Mutating a minibinder against a Bradyrhizobium DUF6527 family protein

The target is a DUF6527 family protein from Bradyrhizobium.

Target sequence: MKNWVRQLLEAIGWIPRTELVAVISEDHPDQASLSPGVLHVVGGKDYQKWAYLKCPCKCGAVIMLSLATTRRPNWEVAVDWLNRPTVRPSVWQTDGCYSHFWINEGHVKWVKDTGTRPPLKNFYA

Starting binder sequence: DEDEDEDLKKYKIVLQPQLKKDGNTYEVWVKALDKNGNEVTDKKKLKKILKKVAKDWKKAYPDKKIIAFRIYGKLPPQ

Backbone model:
């Protein structure tokens, strides 16, 4: 329902085109068939466990973020009325492309150090 | 220090940096896996690992503000 409203607002130019749309389900996604441009939230009415997305750099990697409040590190996902996710803190993919970005209301904002290998990983791998 | 590097080569270091909401400060989460893939829990070993990670991070990213280097973990109950 809300997806068609968002698409209308994008078409008339009132909001910028959305890069990531949230989908909420109690089931974990099939990672091989996860659609680009979707942030899958594993959770229910009153809880969130995980977020999954394909890396926005289009490398094909699946990023899995813990949303658990009882464990660290964790992230928080807020989904607005247009199904646009905001993720905090930043996402830095440490296995592969080293993409580093924010997700703001369904948009990817790249951090300047994206693609930079964090220290120690390859030294000890 | 090369002696420290040799000691740490027997571990796989897993890092998860997080740039906090302020856009300026980092919290860096760390765990170490031994050759069998088991998480290292010995506090003396973990302290040495954290010191090395902190030293290497500061050399690589001298301009980044670091709140802490922390071990992956479970928070205590409320």
């Amino acid at each position: 329902m809300k997806n068609w409203v968002r698409q209308l607002l994008e078409a008339i130019g009132w909001i910028p085109r959305t890069e990531l749309v949230a989908v909420i389900s109690e089931d974990h996604p099939d990672q091989a068939s996860l659609s680009p441009g979707v942030l899958h939230v594993v959770g229910g009415k009153d809880y969130q466990k995980w977020a999954y997305l394909k890396c926005p750099c289009k490398c094909g990697a699946v990023i899995m973020l813990s949303l658990a409040t009882t464990r660290r590190p964790n992230w928080e996902v807020a989904v607005d009325w247009l199904n646009r996710p905001t993720v905090r803190p930043s996402v830095w993919q440490t296995d592969g492309c080293y993409s580093h970005f924010w997700i703001n209301e369904g948009h990817v904002k790249w951090v300047k150090d994206t693609g930079t290998r964090p220290p120690l990983k390859n030294f000890y791998a | 220090d090369e002696d420290e590097d040799e000691d740490l080569k027997k571990y796989k270091i897993v890092l998860q940096p997080q740039l906090k909401k302020d856009g300026n400060t980092y919290e860096v989460w760390v765990k170490a896996l031994d050759k069998n893939g088991n998480e290292v829990t010995d506090k003396k070993k973990l302290k040495k690992i954290l010191k090395k990670v902190a030293k290497d991070w500061k050399k690589a990213y001298p301009d980044k503000k670091i709140i802490a280097f922390r071990i992956y973990g479970k928070l205590p109950p409320q």

All structures here are computer models, and every effect on binding is predicted by scoring them rather than measured.

The first variant puts arginine in place of the binder's Gln16 and histidine in place of Lys52. Gln16 lies in the first strand, against target Pro73 and Trp75, and hydrogen-bonds to the backbone of Trp92. Lys52, in the second helix, only grazes target Leu120 and Tyr124. The variant is far inferior to the starting design by the score, and the model cannot place it reliably. Arginine may be too long for the glutamine's niche, but either mutation could be responsible.

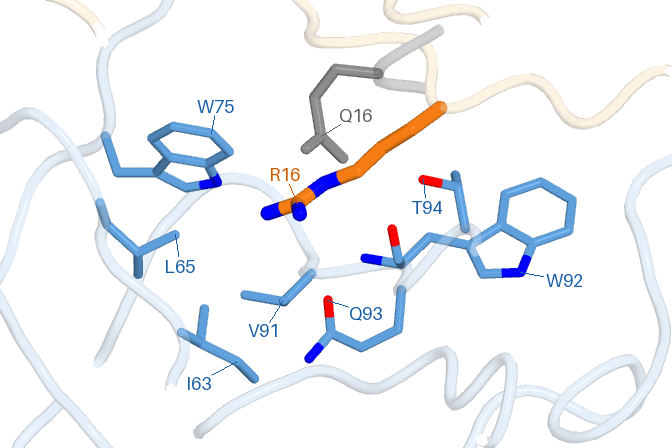
Arginine in place of Gln16 near target Trp75, Trp92 and Thr94, with the old side chain gray, the new one orange and target residues blue. Throughout, dashed lines are the polar contacts of just the one model drawn; the description keeps to bonds found in a majority of the models.

Again from the starting design, tryptophan goes in place of Gln16 and asparagine in place of Tyr61. This loop tyrosine rests on target Thr116 and Pro119 and hydrogen-bonds to the backbone of Arg117. By the score, the result is greatly inferior, with no trustworthy binding arrangement. Crowding at position 16 and loss of the ring at 61 are both plausible causes.

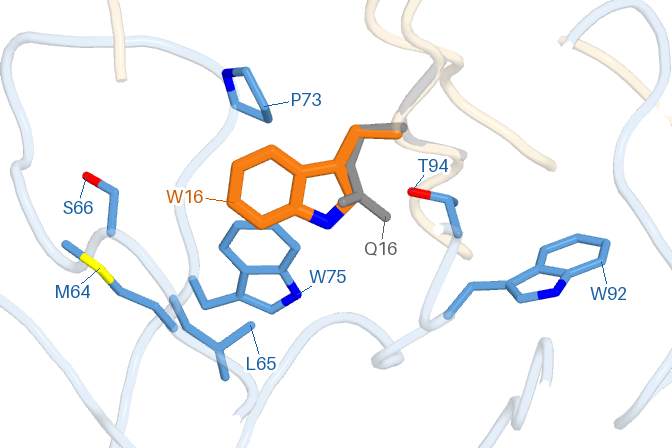
Tryptophan in place of Gln16, overlaid on the earlier pose near target Pro73, Trp75 and Trp92.

The next variant has leucine in place of Ile13, a first-strand residue touching target Tyr124, and phenylalanine in place of Trp57, which packs from the second helix onto target Trp92 and Pro119. It is superior by the score, and the pair is carried forward as the current lead. The new residues only brush the target, Leu13 at Phe123 and Phe57 at Leu120. The binder shifts, bringing its Leu15 onto target Phe123 and Ala60 onto Leu120, while its Leu19 loses hydrogen bonds to target Ser90. The gain may come from this reseating, though the two mutations cannot be separated here.

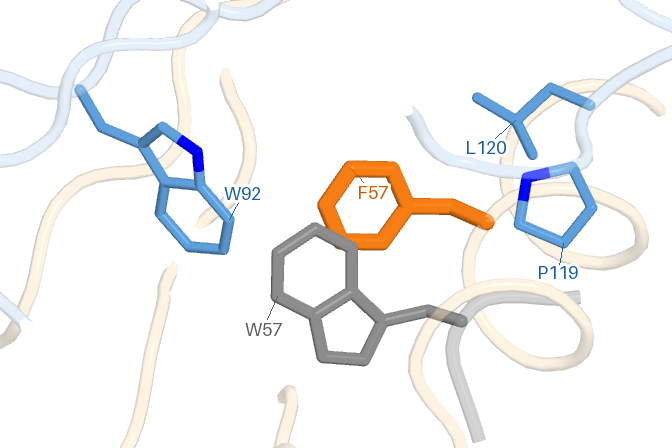
Phenylalanine in place of Trp57, with target Trp92, Pro119 and Leu120.

Tryptophan is then tried in place of Tyr72, a binder loop residue lying against target Pro73. The score is essentially unchanged, so the lead stands. Trp72 meets the same proline, while binder Leu15 slips off target Phe123. Either ring seems able to cover the proline, and the larger one finds no additional partner.

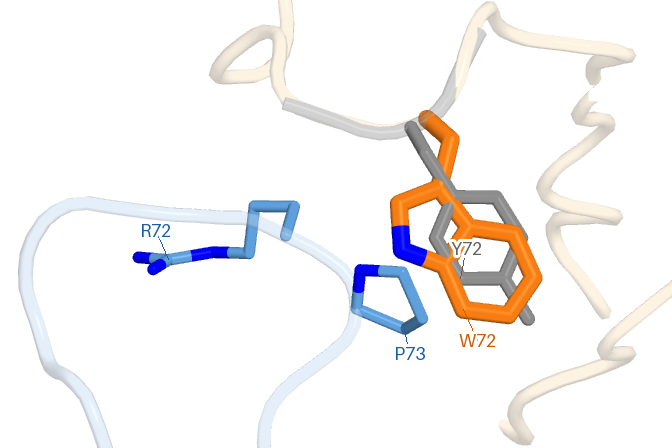
Tryptophan in place of Tyr72, beside target Arg72 and Pro73.

Farther along that loop, alanine goes in place of Pro76, which makes only glancing contact with target Arg72. This variant is level with the lead by the score and is not kept. Ala76 has no lasting contact, and the Leu15 contact with target Phe123 again lapses. Position 76 apparently contributes little in this pose.

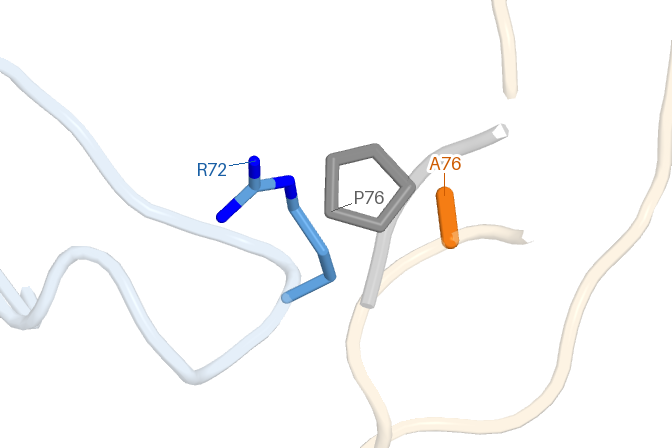
Alanine in place of Pro76, near target Arg72.

Valine in place of Leu15 alters a first-strand residue that packs on target Phe123 and makes a backbone hydrogen bond to Thr94. The score rates it inferior to the lead. Val15 touches target Leu120 instead, and although binder Leu19 gains contacts, Gln18, Ala60 and Lys64 lose some. A shorter side chain, branched close to the backbone, probably fits this hydrophobic patch less well.

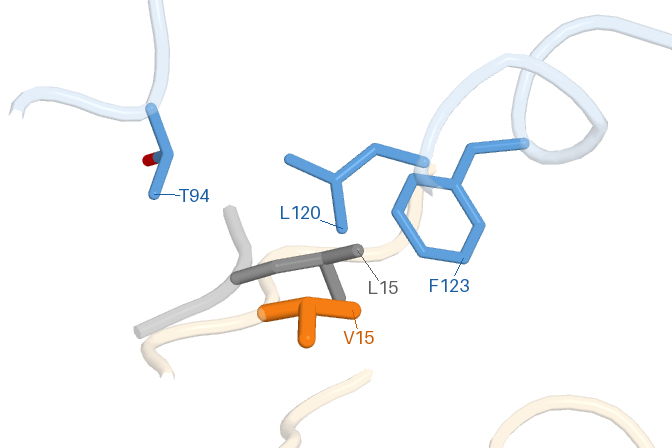
Valine in place of Leu15, with target Thr94, Leu120 and Phe123.

Two loop mutations follow, isoleucine in place of Lys64 and glutamate in place of Leu75. Lys64 lies on target Trp92 and forms a salt bridge with Asp113, while Leu75 touches target Thr70. The score barely moves, and the lead is retained. Ile64 keeps the contact with Trp92 but cannot pair with the aspartate, and Glu75 makes a new salt bridge with target Arg72. One charge pair may offset the other, or both may matter little.

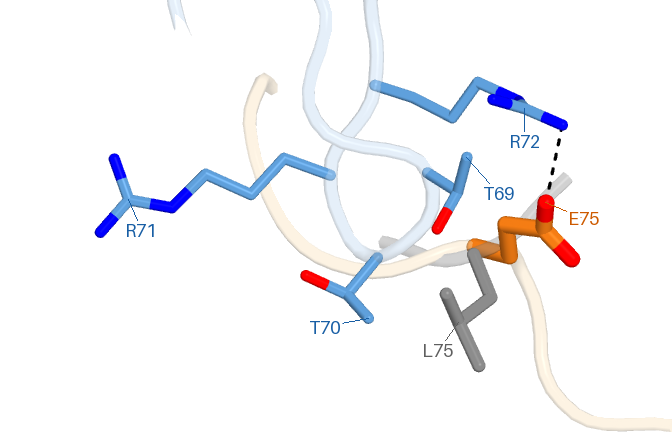
Glutamate in place of Leu75, near target Thr70, Arg71 and Arg72.

Tryptophan in place of Phe57 restores the original helix residue while keeping Leu13. In the lead, the phenylalanine just reaches target Leu120. The reversion proves inferior by the score. Trp57 packs on target Trp92 and Pro118, yet binder Leu15 loses Phe123. This isolates phenylalanine as the preferred residue alongside Leu13, perhaps because the smaller ring lets the helix and strand settle together. A side chain that touches more of the target does not necessarily make a better design.

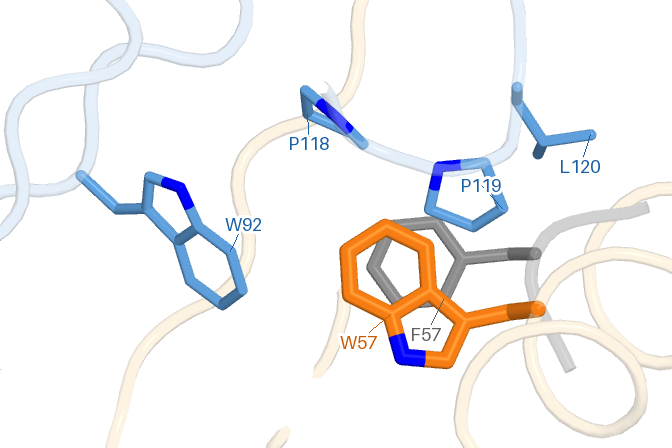
Tryptophan in place of Phe57, with target Trp92, Pro118, Pro119 and Leu120.

Methionine is next put in place of Phe69, a third-strand residue with no persistent target contact. The variant comes out superior by the score and becomes the current lead. Met69 also stays clear of the target, but the binder moves. Its Leu15 meets target Leu120, Pro17 meets Pro118, and Leu19 regains backbone pairing with Ser90, while a few other contacts disappear. The effect appears indirect, possibly through the flexible methionine changing how the binder packs internally.

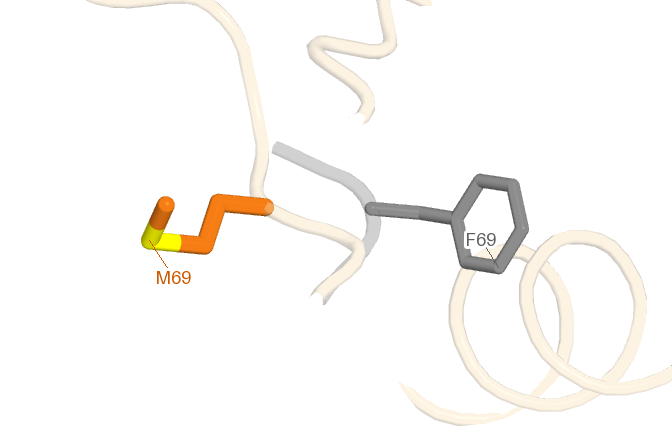
Methionine in place of Phe69, with no target residue close enough to be drawn.

Isoleucine in place of Leu15 changes the shape of the side chain now resting on target Leu120, but not its size. By the score it is inferior to the lead. Ile15 still touches Leu120, but the binder's loop rearranges, with Gly73 taking over from Tyr72 in backbone pairing with target Arg72. The local contacts do not explain the drop, although both isoleucine and valine branch beside the backbone, which this site may disfavor.

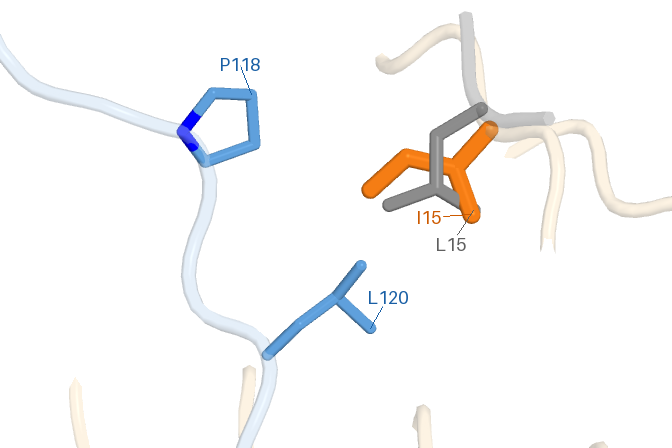
Isoleucine in place of Leu15, with target Pro118 and Leu120.

Aspartate then goes in place of Lys21, which lies against target Arg88 from the loop after the first strand. The score finds this variant superior, and it takes over as the current lead. Asp21 keeps the contact and adds a salt bridge to the arginine. Elsewhere, binder Leu13 gains packing on target Phe123, and Leu15 on Pro118. Replacing a positive charge with a negative one beside arginine is the likely source of the gain.

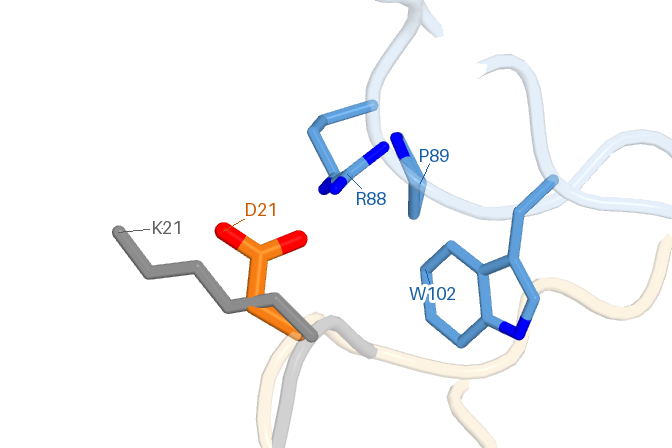
Aspartate in place of Lys21, with target Arg88, Pro89 and Trp102.

Another variant combines glycine in place of Leu15 with methionine in place of Tyr61. Leu15 now sits among target Pro118, Leu120 and Phe123, while Tyr61 packs on target Asp113 and Pro119 and hydrogen-bonds to the aspartate. The pair is far inferior by the score. The binder is displaced, with Gly15 barely reaching target Trp50 and Met64, and Met61 lying on Phe123. Binder Leu13 also loses its backbone pairing with target Tyr124. Two anchors have probably been removed at once, and their shares of the loss are unknown.

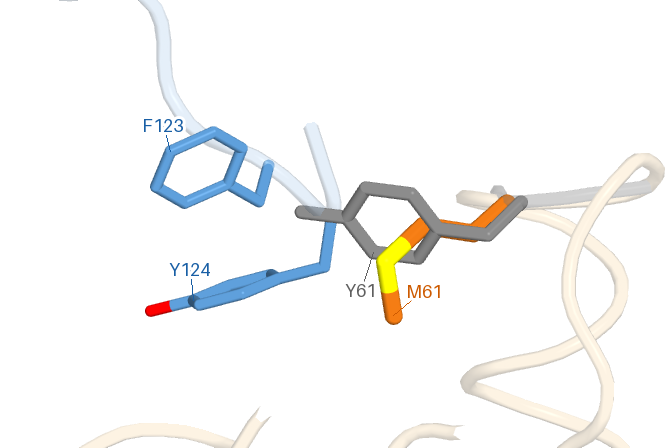
Methionine in place of Tyr61 near target Phe123 and Tyr124, with the old binder overlaid on the new pose.

Arginine in place of Leu19 affects a first-strand residue that packs on target Trp102 and Val111 and pairs its backbone with Ser90. The score marks it as greatly inferior to the lead. Arg19 preserves the backbone bonds and the Trp102 contact but loses Val111. Along the strand, binder Leu15 and Pro17 both leave target Pro118. A long, charged side chain seems poorly suited to this nonpolar site, even though binder Lys64 gains a salt bridge with target Asp113.

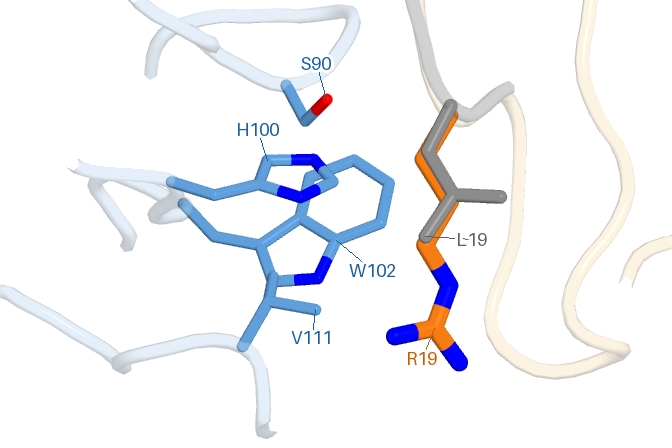
Arginine in place of Leu19, with target Ser90, His100, Trp102 and Val111.

Nearby, asparagine is put in place of Pro17, whose ring lies against target Trp92 and Pro118. This variant is inferior by the score. Asn17 touches Trp92 and Thr94, and neighboring Gln16 loses its hydrogen bond to the Trp92 backbone. Backbone pairing with target Tyr124 passes from binder Leu13 to Lys9 and Tyr11. Proline's rigidity may be what keeps this stretch aligned with the target.

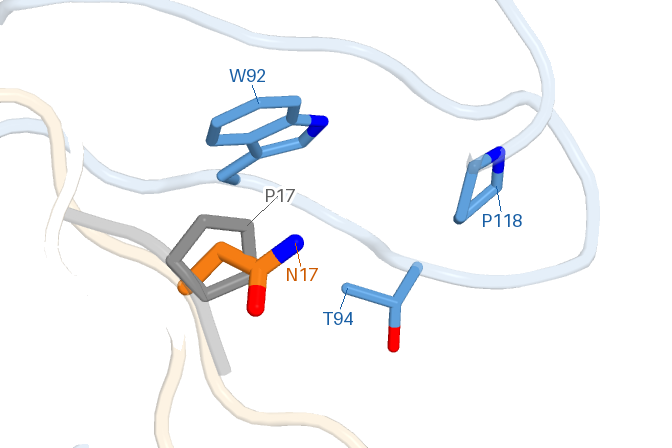
Asparagine in place of Pro17, with target Trp92, Thr94 and Pro118.

Valine in place of Leu75 shortens a loop residue that now packs on target Trp50 and Arg71. The outcome is inferior to the lead by the score. Val75 keeps both partners, but binder Pro77 and Gln78 lose their hold on Trp50. Glutamate was tolerated here in an earlier pose, alongside another mutation, so length or shape may matter more than hydrophobicity.

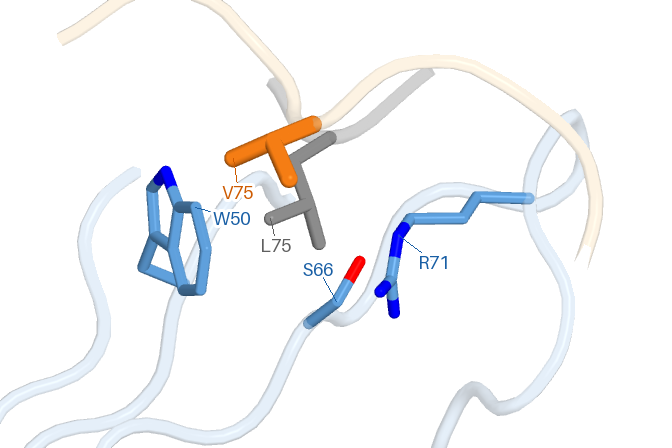
Valine in place of Leu75, with target Trp50, Ser66 and Arg71.

Glutamate in place of Tyr61 removes the ring that covers target Pro119 and hydrogen-bonds to Asp113. By the score, the variant is far inferior. Glu61 brings a negative charge close to Asp113, and binder Tyr26 also loses its hydrogen bond to that aspartate. Repulsion probably adds to the cost of losing the tyrosine, a loss shared by the asparagine and methionine variants.

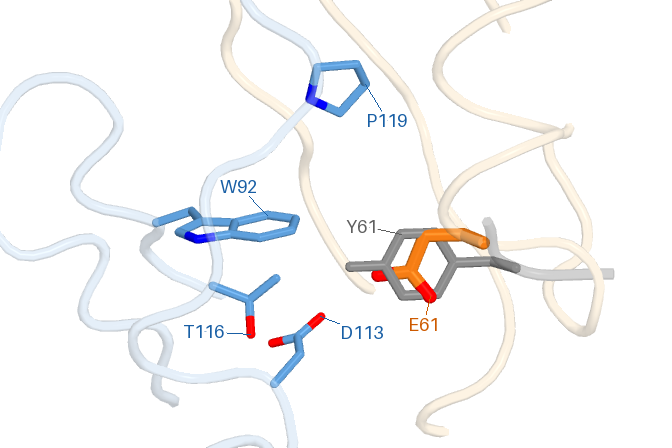
Glutamate in place of Tyr61, with target Trp92, Asp113, Thr116 and Pro119.

The best design overall is therefore the lead carrying Leu13, Asp21, Phe57 and Met69. It is far superior to the starting design by the score, and its interface is predicted with confidence.

Final binder sequence: DEDEDEDLKKYKLVLQPQLKDDGNTYEVWVKALDKNGNEVTDKKKLKKILKKVAKDFKKAYPDKKIIAMRIYGKLPPQ

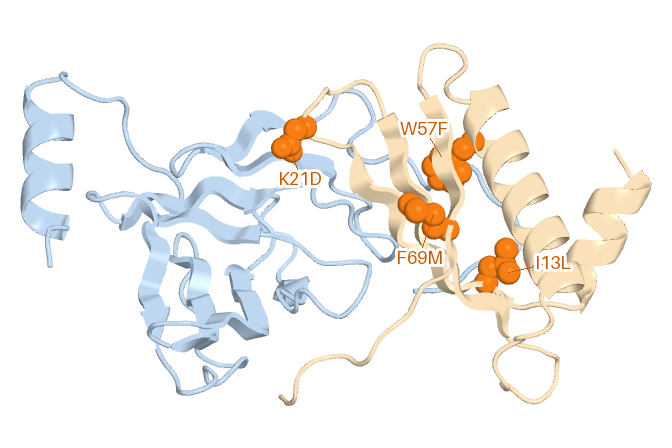
The whole final complex, with the target pale blue, the binder pale orange and side chains that differ from the start as orange spheres.

The predictions favor a binder whose first strand carries the interface, pairing its backbone with target Asn122 and Tyr124 through Leu13, and with Ser90 through Leu19. Leucine suits position 15, against target Pro118, Leu120 and Phe123, and position 19, against Trp102 and Val111. Between them, proline at 17 fits against target Trp92. Glutamine at 16 is the cautious choice, although it was only replaced together with other mutations.

Around this strand, the models favor aspartate at 21 opposite target Arg88, and tyrosine at 61 to cover Pro119 and join binder Tyr26 in hydrogen bonding to Asp113. They prefer phenylalanine to tryptophan at 57, methionine to phenylalanine at 69, away from the interface, and leucine to valine at 75, beside target Trp50. The changes to avoid, on these predictions, are valine or isoleucine at 15, asparagine at 17, arginine in the nonpolar site at 19, and a negative charge at 61 facing target Asp113.